Mutating an antibody Fv against an archaeal Roadblock/LAMTOR2 protein

The target is a Roadblock/LAMTOR2 domain-containing protein from Archaea.

Target sequence: MQFGSDLGITNDDIEKISPQITFITSNADIEAIALVSQEGYQIAFSALPQYQVDGDQFCGLASALLMTGRSTIQTLFQEDLSEIIVRAQDGYIVITNAGRLVIVCAGTEIDTLMKTVKVTRIAAKNLFKIFEGR

Starting Fv, with VH and VL each numbered sequentially: VH: EVQLVESGGGLVQPGGSLRLSCAASGFDINWYNIHWVRQAPGKGLEWVARIVVQLDETNYADSVKGRFTISADTSKNTAYLQMNSLRAEDTAVYYCARGNALPFSGRFDYWGQGTLVTVSS VL: DIQMTQSPSSLSASVGDRVTITCRASQDISSYLAWYQQKPGKAPKLLIYSASSLQSGVPSRFSGSGSGTDFTLTISSLQPEDFATYYCQQSYSIPLTFGQGTKVEIK

Folding the sequences together gives this model.
Amino acid sequence: MQFGSDLGITNDDIEKISPQITFITSNADIEAIALVSQEGYQIAFSALPQYQVDGDQFCGLASALLMTGRSTIQTLFQEDLSEIIVRAQDGYIVITNAGRLVIVCAGTEIDTLMKTVKVTRIAAKNLFKIFEGR
Amino acid sequence: EVQLVESGGGLVQPGGSLRLSCAASGFDINWYNIHWVRQAPGKGLEWVARIVVQLDETNYADSVKGRFTISADTSKNTAYLQMNSLRAEDTAVYYCARGNALPFSGRFDYWGQGTLVTVSS
Amino acid sequence: DIQMTQSPSSLSASVGDRVTITCRASQDISSYLAWYQQKPGKAPKLLIYSASSLQSGVPSRFSGSGSGTDFTLTISSLQPEDFATYYCQQSYSIPLTFGQGTKVEIK
């Protein structure tokens, strides 16, 4: 997974982020994963070789969901967005707030959705702590 | 530097028990899947067990299920394989390996040197 | 359980030869396949993951291809340090399973 350098992510940050991403990819049956900023800019992207959507397209779609979801939750509940789950018959995307970062996972095996949510929440909670106050 | 160091192998009689250790350094076992893979003398590789510490998940090959138990002590950054009711067919070099997968836990990017377990009368 | 069948079980080749090893899965495993090299008395070393992705530090003469059930490891120009046993491994489902190995020997 490559990290964009223009968003203030240091090598020390990468060392702390990478284990969390490895935890997700090792334990969730997903086809693509990205990290985006709270503004929706791509920080990192990785996908299986057969995945037909590139990182710019993947992150652009996720950013649109993120902005709308954040606005919706803020308007209705006056709270920070925690996660977005969009599911189809044979696909899903999970977008999880991790503080400075937002984790985006996509998979095709719908019966694995809740495990992807569980695994992503664990990683997000740890990333939230790592970047607390930054 | 990522390292895995196995220990605890030796000679044991059938029906006996042995505990293997896998001391990890250079990474935190909380965030990586730890596996045991064995290789009988002159034979191929056989996956034995997996632990995912953060999920409290363990998995075992059918050949060892009910006899072997994988565990971890995160304060020591160490995984263990408790082997009970040992049989001659359990004779092998036992490797611990770190799972690192995009997007699966099954590939092994770092391996220990192995520890030999011999089950013989 | 997913059975992994390697072919051939052994081969003899000369330095500079192109070497091809195949691996067949008993069911569709998508691209969830890894290749390992093992020298006598040593632990396996990861070469290829996700069928075709080269592990860091592995020479570019190694390549992998395939998806579904049929996979290939290719060494474009065999070097003296490449004489070893090679294993494929499916990473699609538990239990993880390996091929029986392919021994590459000097001719």

All structures and outcomes here are computed predictions rather than measurements, and real binding may differ.

The first candidate, VH W31R + A101S + P103F, ranks far worse than the starting design. Originally VH W31 in CDR-H1 lies against the target's helical residues P19, Q20, F23, I122 and N126. In CDR-H3, VH A101 grazes target S26 and VH P103 rests on target T25 and I30. The mutant cannot be placed reliably, so its contacts are unknown. Putting a charge where a broad ring covered a partly hydrophobic surface is a plausible cost, but the mutations cannot be separated.

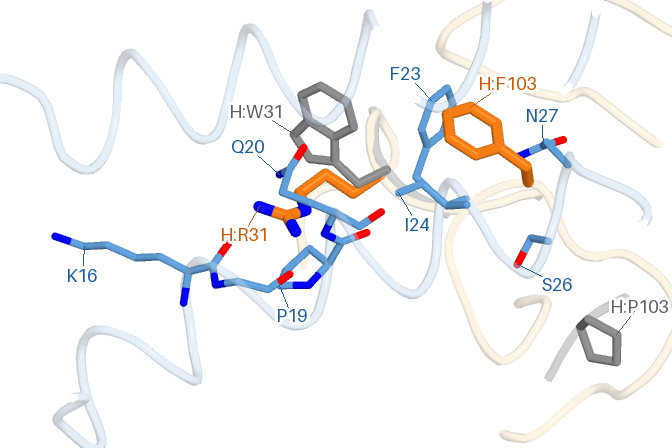
VH P103F + W31R on the earlier pose near target P19, F23 and S26, with old side chains gray, new ones orange and target residues blue. Dashes in these pictures mark polar contacts in a single prediction; only those that persist from model to model count as bonds in the text.

VH A101I + P103E is predicted to be severely damaging. No dependable complex emerges. Isoleucine adds branched bulk beside target S26, while glutamate removes proline's backbone constraint and brings a charge toward target I30. Either could unsettle the loop.

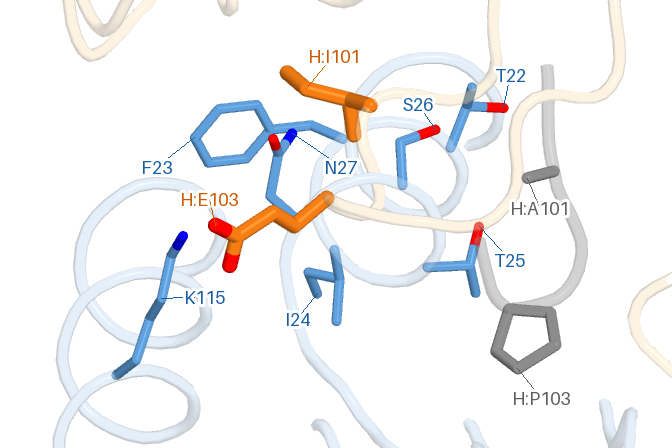
VH P103E + A101I overlaid on the earlier pose, near target T22, T25, S26 and N27.

With VH W31T + P103A + F104N, the design is far inferior by the score. Its position on the target is uncertain. VH F104 only brushes target T25 beforehand, but all three mutations shrink nonpolar side chains, which probably leaves less surface to bury.

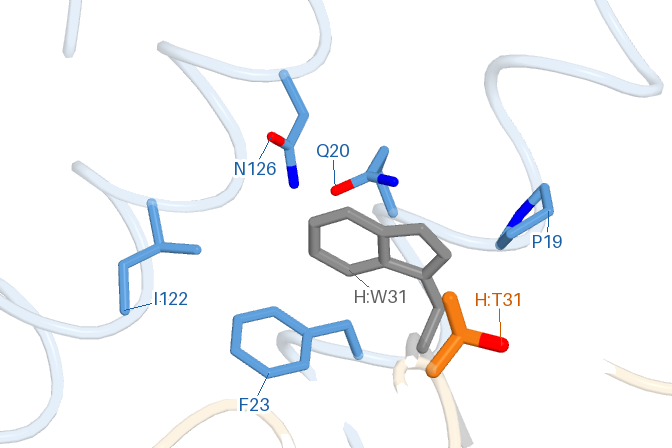
VH W31T with target P19, Q20, F23, I122 and N126.

Next is VH W31F + S105R, which ranks much worse. Phenylalanine keeps a ring at VH 31, though a smaller one, and arginine adds charge where VH S105 has no persistent target contact. Without a trustworthy model of the complex, either may be responsible.

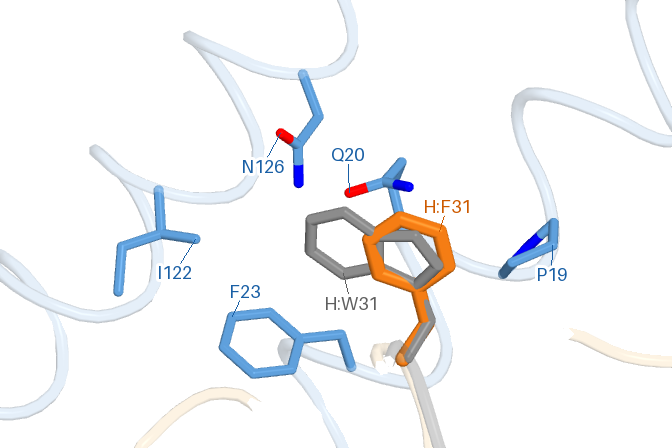
VH W31F beside target P19, F23 and I122.

VH S105L alone is predicted to be harmful. Unlike serine, the leucine just reaches target S26. Its neighbours shift too: VH F104 settles against target S26 and N27, while VH P103 leaves target I30. The new contacts apparently do not pay for the rearrangement in this version of the loop.

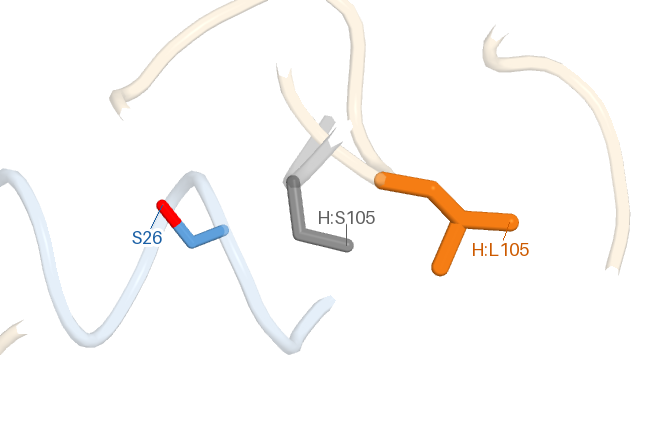
VH S105L next to target S26.

In CDR-H2, VH Q54Y + L55Q ranks far worse. Both original residues touch target F23, and VH L55 also meets target N27, K118 and V119. The candidate has no convincing binding mode. Polar glutamine may be a poor substitute for leucine against this largely nonpolar patch, and tyrosine may crowd it.

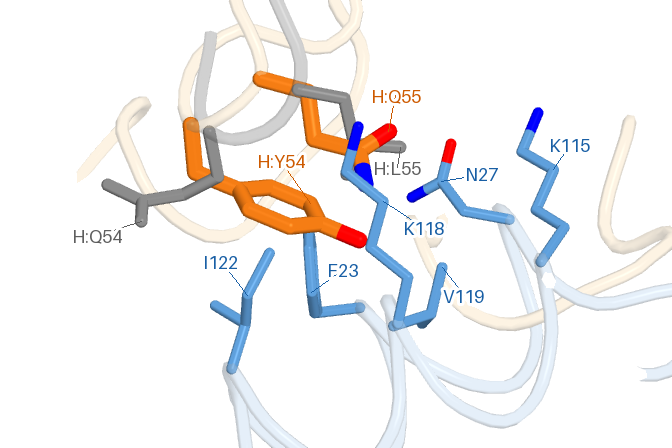
VH L55Q + Q54Y on the earlier pose, with target F23, N27, K118 and V119.

The single mutation VH W31T is predicted to be very damaging. It is enough by itself to leave the complex unresolved. Threonine is presumably too short to span the surface from target P19 and F23 across to I122 and N126, which points to the tryptophan as an anchor.

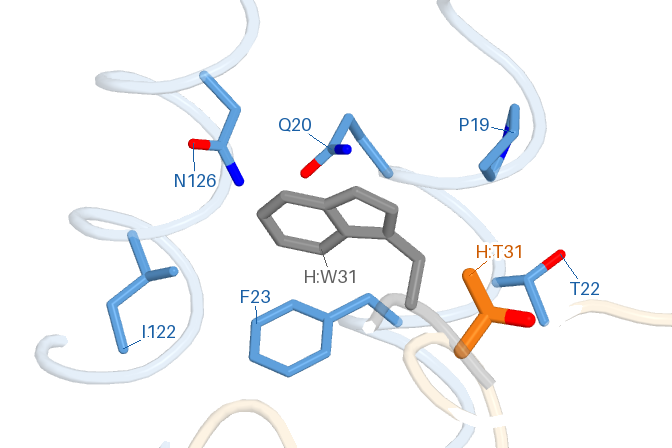
VH W31T among target P19, Q20, T22, F23, I122 and N126.

VH W31F + A101G is greatly inferior by the score. Again there is no reliable placement. Glycine could loosen CDR-H3, and phenylalanine covers less area than tryptophan. Both candidates containing VH W31F fare badly, which suggests that an aromatic ring alone is insufficient, although neither isolates that mutation.

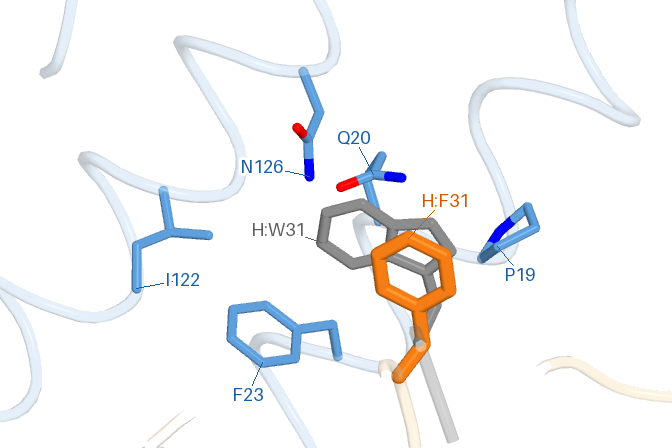
VH W31F with target Q20, F23, I122 and N126.

VH L102F + VH S105L + VL I94L ranks better and replaces the start as the running best. Where VH L102 only skims target T25, phenylalanine lies against target T25, I30, E31, I33, S46, A47 and L48, a fairly hydrophobic patch suited to a large ring. VH L105 grazes target S26, and VL 94 has no lasting contact in either form. VH F104 gains target N27 and A28, VL Y32 hydrogen bonds to target D29, and VH P103 loses target I30. The phenylalanine is the most visible change, but the credit belongs to the set, which includes a mutation that is harmful alone.

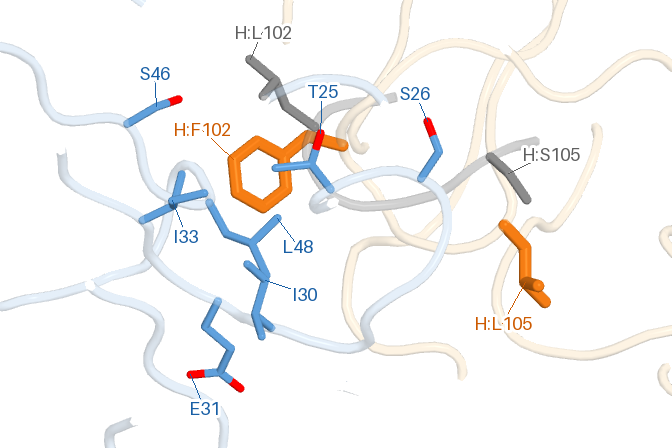
VH L102F + S105L with target T25, S26, I30, I33 and L48.

On that background, VH F102V + VL S50N is predicted to be damaging. Valine touches only target T22, giving up the patch the ring covered, and VL 50 loses target P49. VH F104 also leaves target N27 and A28, and the VL Y32 hydrogen bond disappears. A new contact between VH Q54 and target I122 seems too little to compensate.

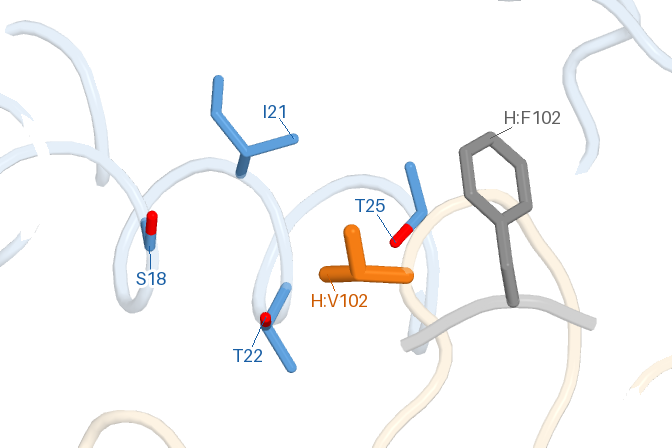
VH F102V near target S18, I21, T22 and T25, with the old binder laid onto the new pose.

The candidate VH N100R + VH F104Y + VL S31R ranks far below the running best. Beforehand, VH N100 lightly touches target T22 and S26, VH F104 sits on target N27, A28 and D29, and VL S31 brushes target Q50. The long, charged arginines or the added hydroxyl may not fit, but the modelled complex is too uncertain to tell.

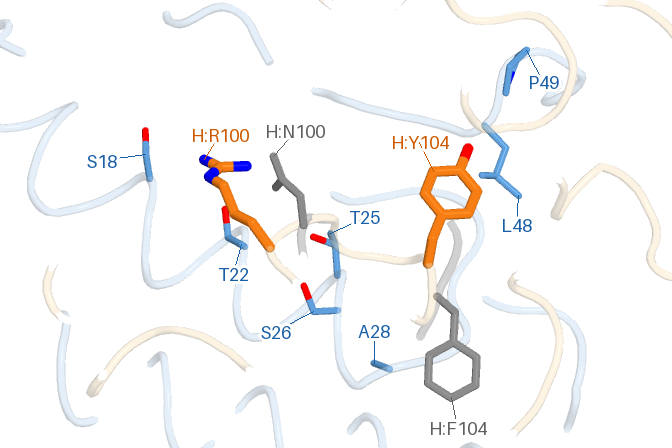
VH F104Y + N100R on the earlier pose, near target T22, S26 and A28.

VH E57H is predicted to be highly harmful. The glutamate in CDR-H2 forms a salt bridge with target K115, and with histidine no credible arrangement is found. Histidine is mostly neutral at physiological pH, so losing the charge pair is the likely cause.

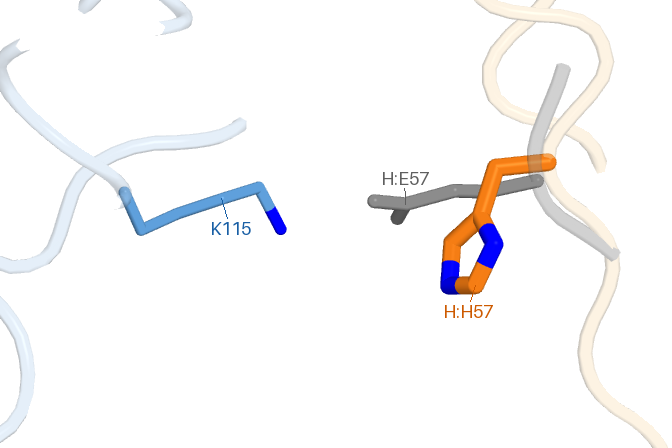
VH E57H overlaid on the earlier pose beside target K115.

VH V53I + R107Y is superior by the score, and both mutations are carried forward. Neither position holds a steady contact with the target, before or after. Elsewhere, VH A101 gains a backbone hydrogen bond to target T25 while VH F102 loses target I33. The mutations may support the loops indirectly, but their own contacts do not explain the gain.

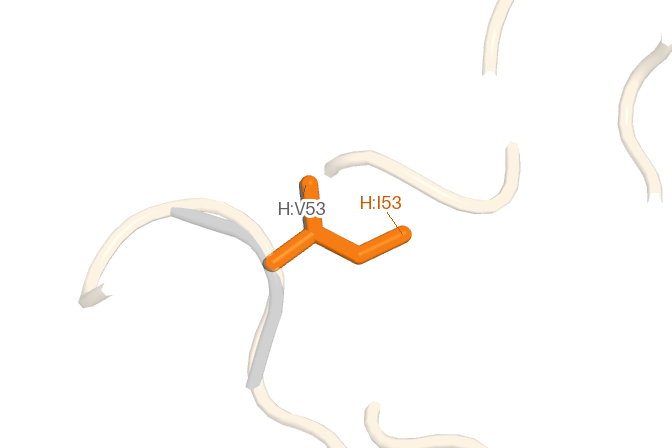
VH V53I, with no target residue close enough to draw.

Then comes VH F102I + F104L, which ranks worse. Of its broad patch, VH 102 keeps only target L48. VH 104 retains target D29 but drops S26, N27 and A28, and VH V52 comes away from target N27. The smaller aliphatic side chains seem unable to cover what the rings do.

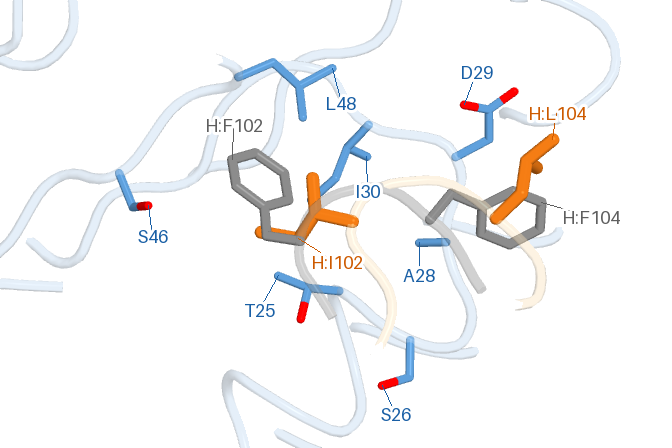
VH F102I + F104L with target T25, D29, I30 and L48.

VH G99L is predicted to be advantageous and gives the new running best. The leucine makes only glancing contact, adding target S26 to the T22 that glycine grazes. The larger change is further along CDR-H3. VH F102 leaves target T25, I30 and E31 for M1 and F3, and VH F104 now fills the vacated patch, along with target A32, I33 and S46 to L48. VH Q54 also gains target I122. Replacing a flexible glycine at the loop's base plausibly favors a shape that seats both rings.

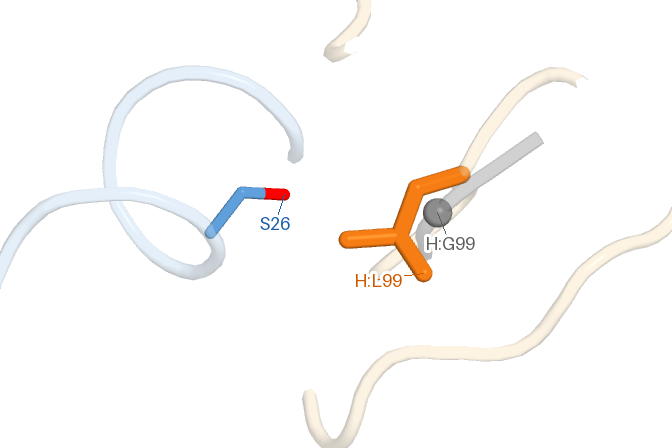
VH G99L beside target S26.

VH F104Y + VL S31D is inferior by the score. Tyrosine sits on target A28 and D29, outside the hydrophobic patch, and VL 31 loses its faint contact with target P49. VH F102 moves from target M1 and F3 toward T25, S46 and A47, and VH N100 loses a hydrogen bond to target T22. The hydroxyl may be costly to bury, though the aspartate could contribute as well.

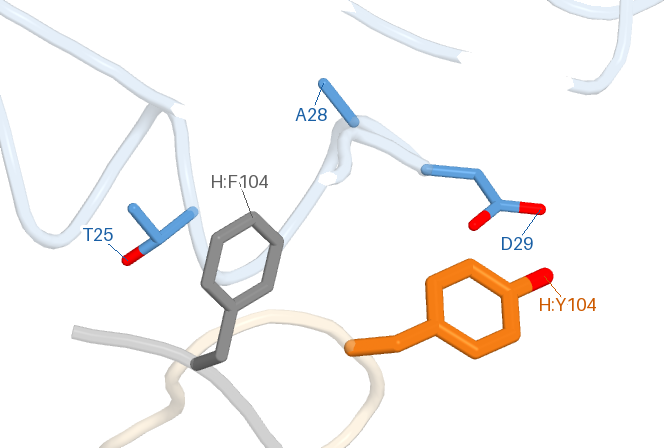
VH F104Y near target T25, A28 and D29, with the old binder laid onto the new pose.

VH A101L ranks worse than the running best. The backbone hydrogen bond to target T25 survives, but alanine's close fit against target T22, T25 and S26 is gone. VH L99 presses closer to target S26, and VH F102 trades target M1, F3 and S18 for T25 and A47. Leucine is probably too large to lie this near the helix without displacing the loop.

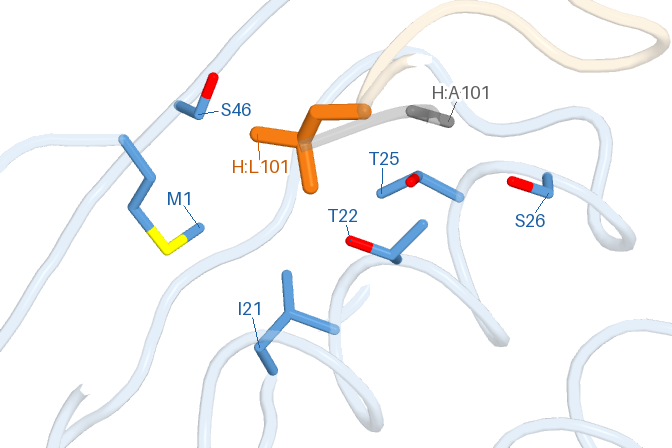
VH A101L with target M1, T22, T25 and S26.

The best design overall is the VH G99L candidate, which carries VH V53I + G99L + L102F + S105L + R107Y together with VL I94L. It ranks far better than the start, and its interface is predicted with confidence.

Final sequence: VH: EVQLVESGGGLVQPGGSLRLSCAASGFDINWYNIHWVRQAPGKGLEWVARIVIQLDETNYADSVKGRFTISADTSKNTAYLQMNSLRAEDTAVYYCARLNAFPFLGYFDYWGQGTLVTVSS VL: DIQMTQSPSSLSASVGDRVTITCRASQDISSYLAWYQQKPGKAPKLLIYSASSLQSGVPSRFSGSGSGTDFTLTISSLQPEDFATYYCQQSYSLPLTFGQGTKVEIK

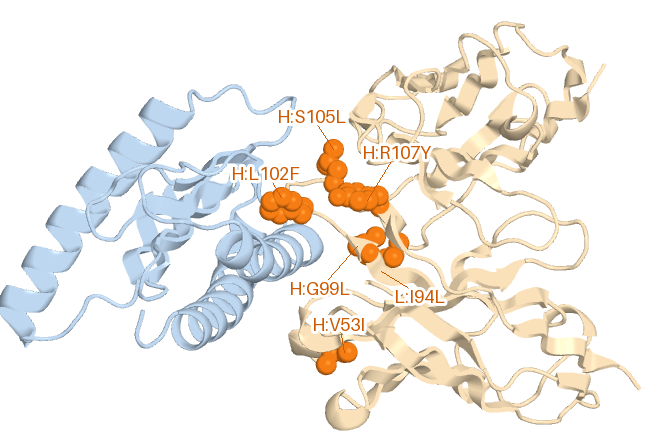
The whole final complex, with the target pale blue, the binder pale orange and side chains that differ from the start as orange spheres.

Against the target's helices, the predictions favor tryptophan at VH 31 over target P19, F23 and I122, and a negative charge at VH 57 opposite target K115. The best design also keeps nonpolar VH L55 on target F23 and V119, VH Q54 beside it, VH Y32 on target P19 and T22, and a hydrogen bond from VH N33 to target N27.

In CDR-H3, they favor leucine over glycine at VH 99 and a small alanine at VH 101, in a loop that hydrogen bonds to target T22 and T25 through VH N100 and the backbone of VH 101 to 103. Phenylalanine is preferred on both sides of VH P103, with VH F102 on target M1, F3, S18 and I21, and VH F104 on the patch around target I30, I33 and L48.

The clearest things to avoid are a small residue at VH 31, loss of the charge at VH 57 and bulk at VH 101. Combined mutations also argue, less directly, against a polar VH 55, replacing VH P103, aliphatic residues at VH 102 and 104, and tyrosine at VH 104. Positions with little target contact are best judged in context, since their predicted value seems to lie in how they arrange the loop.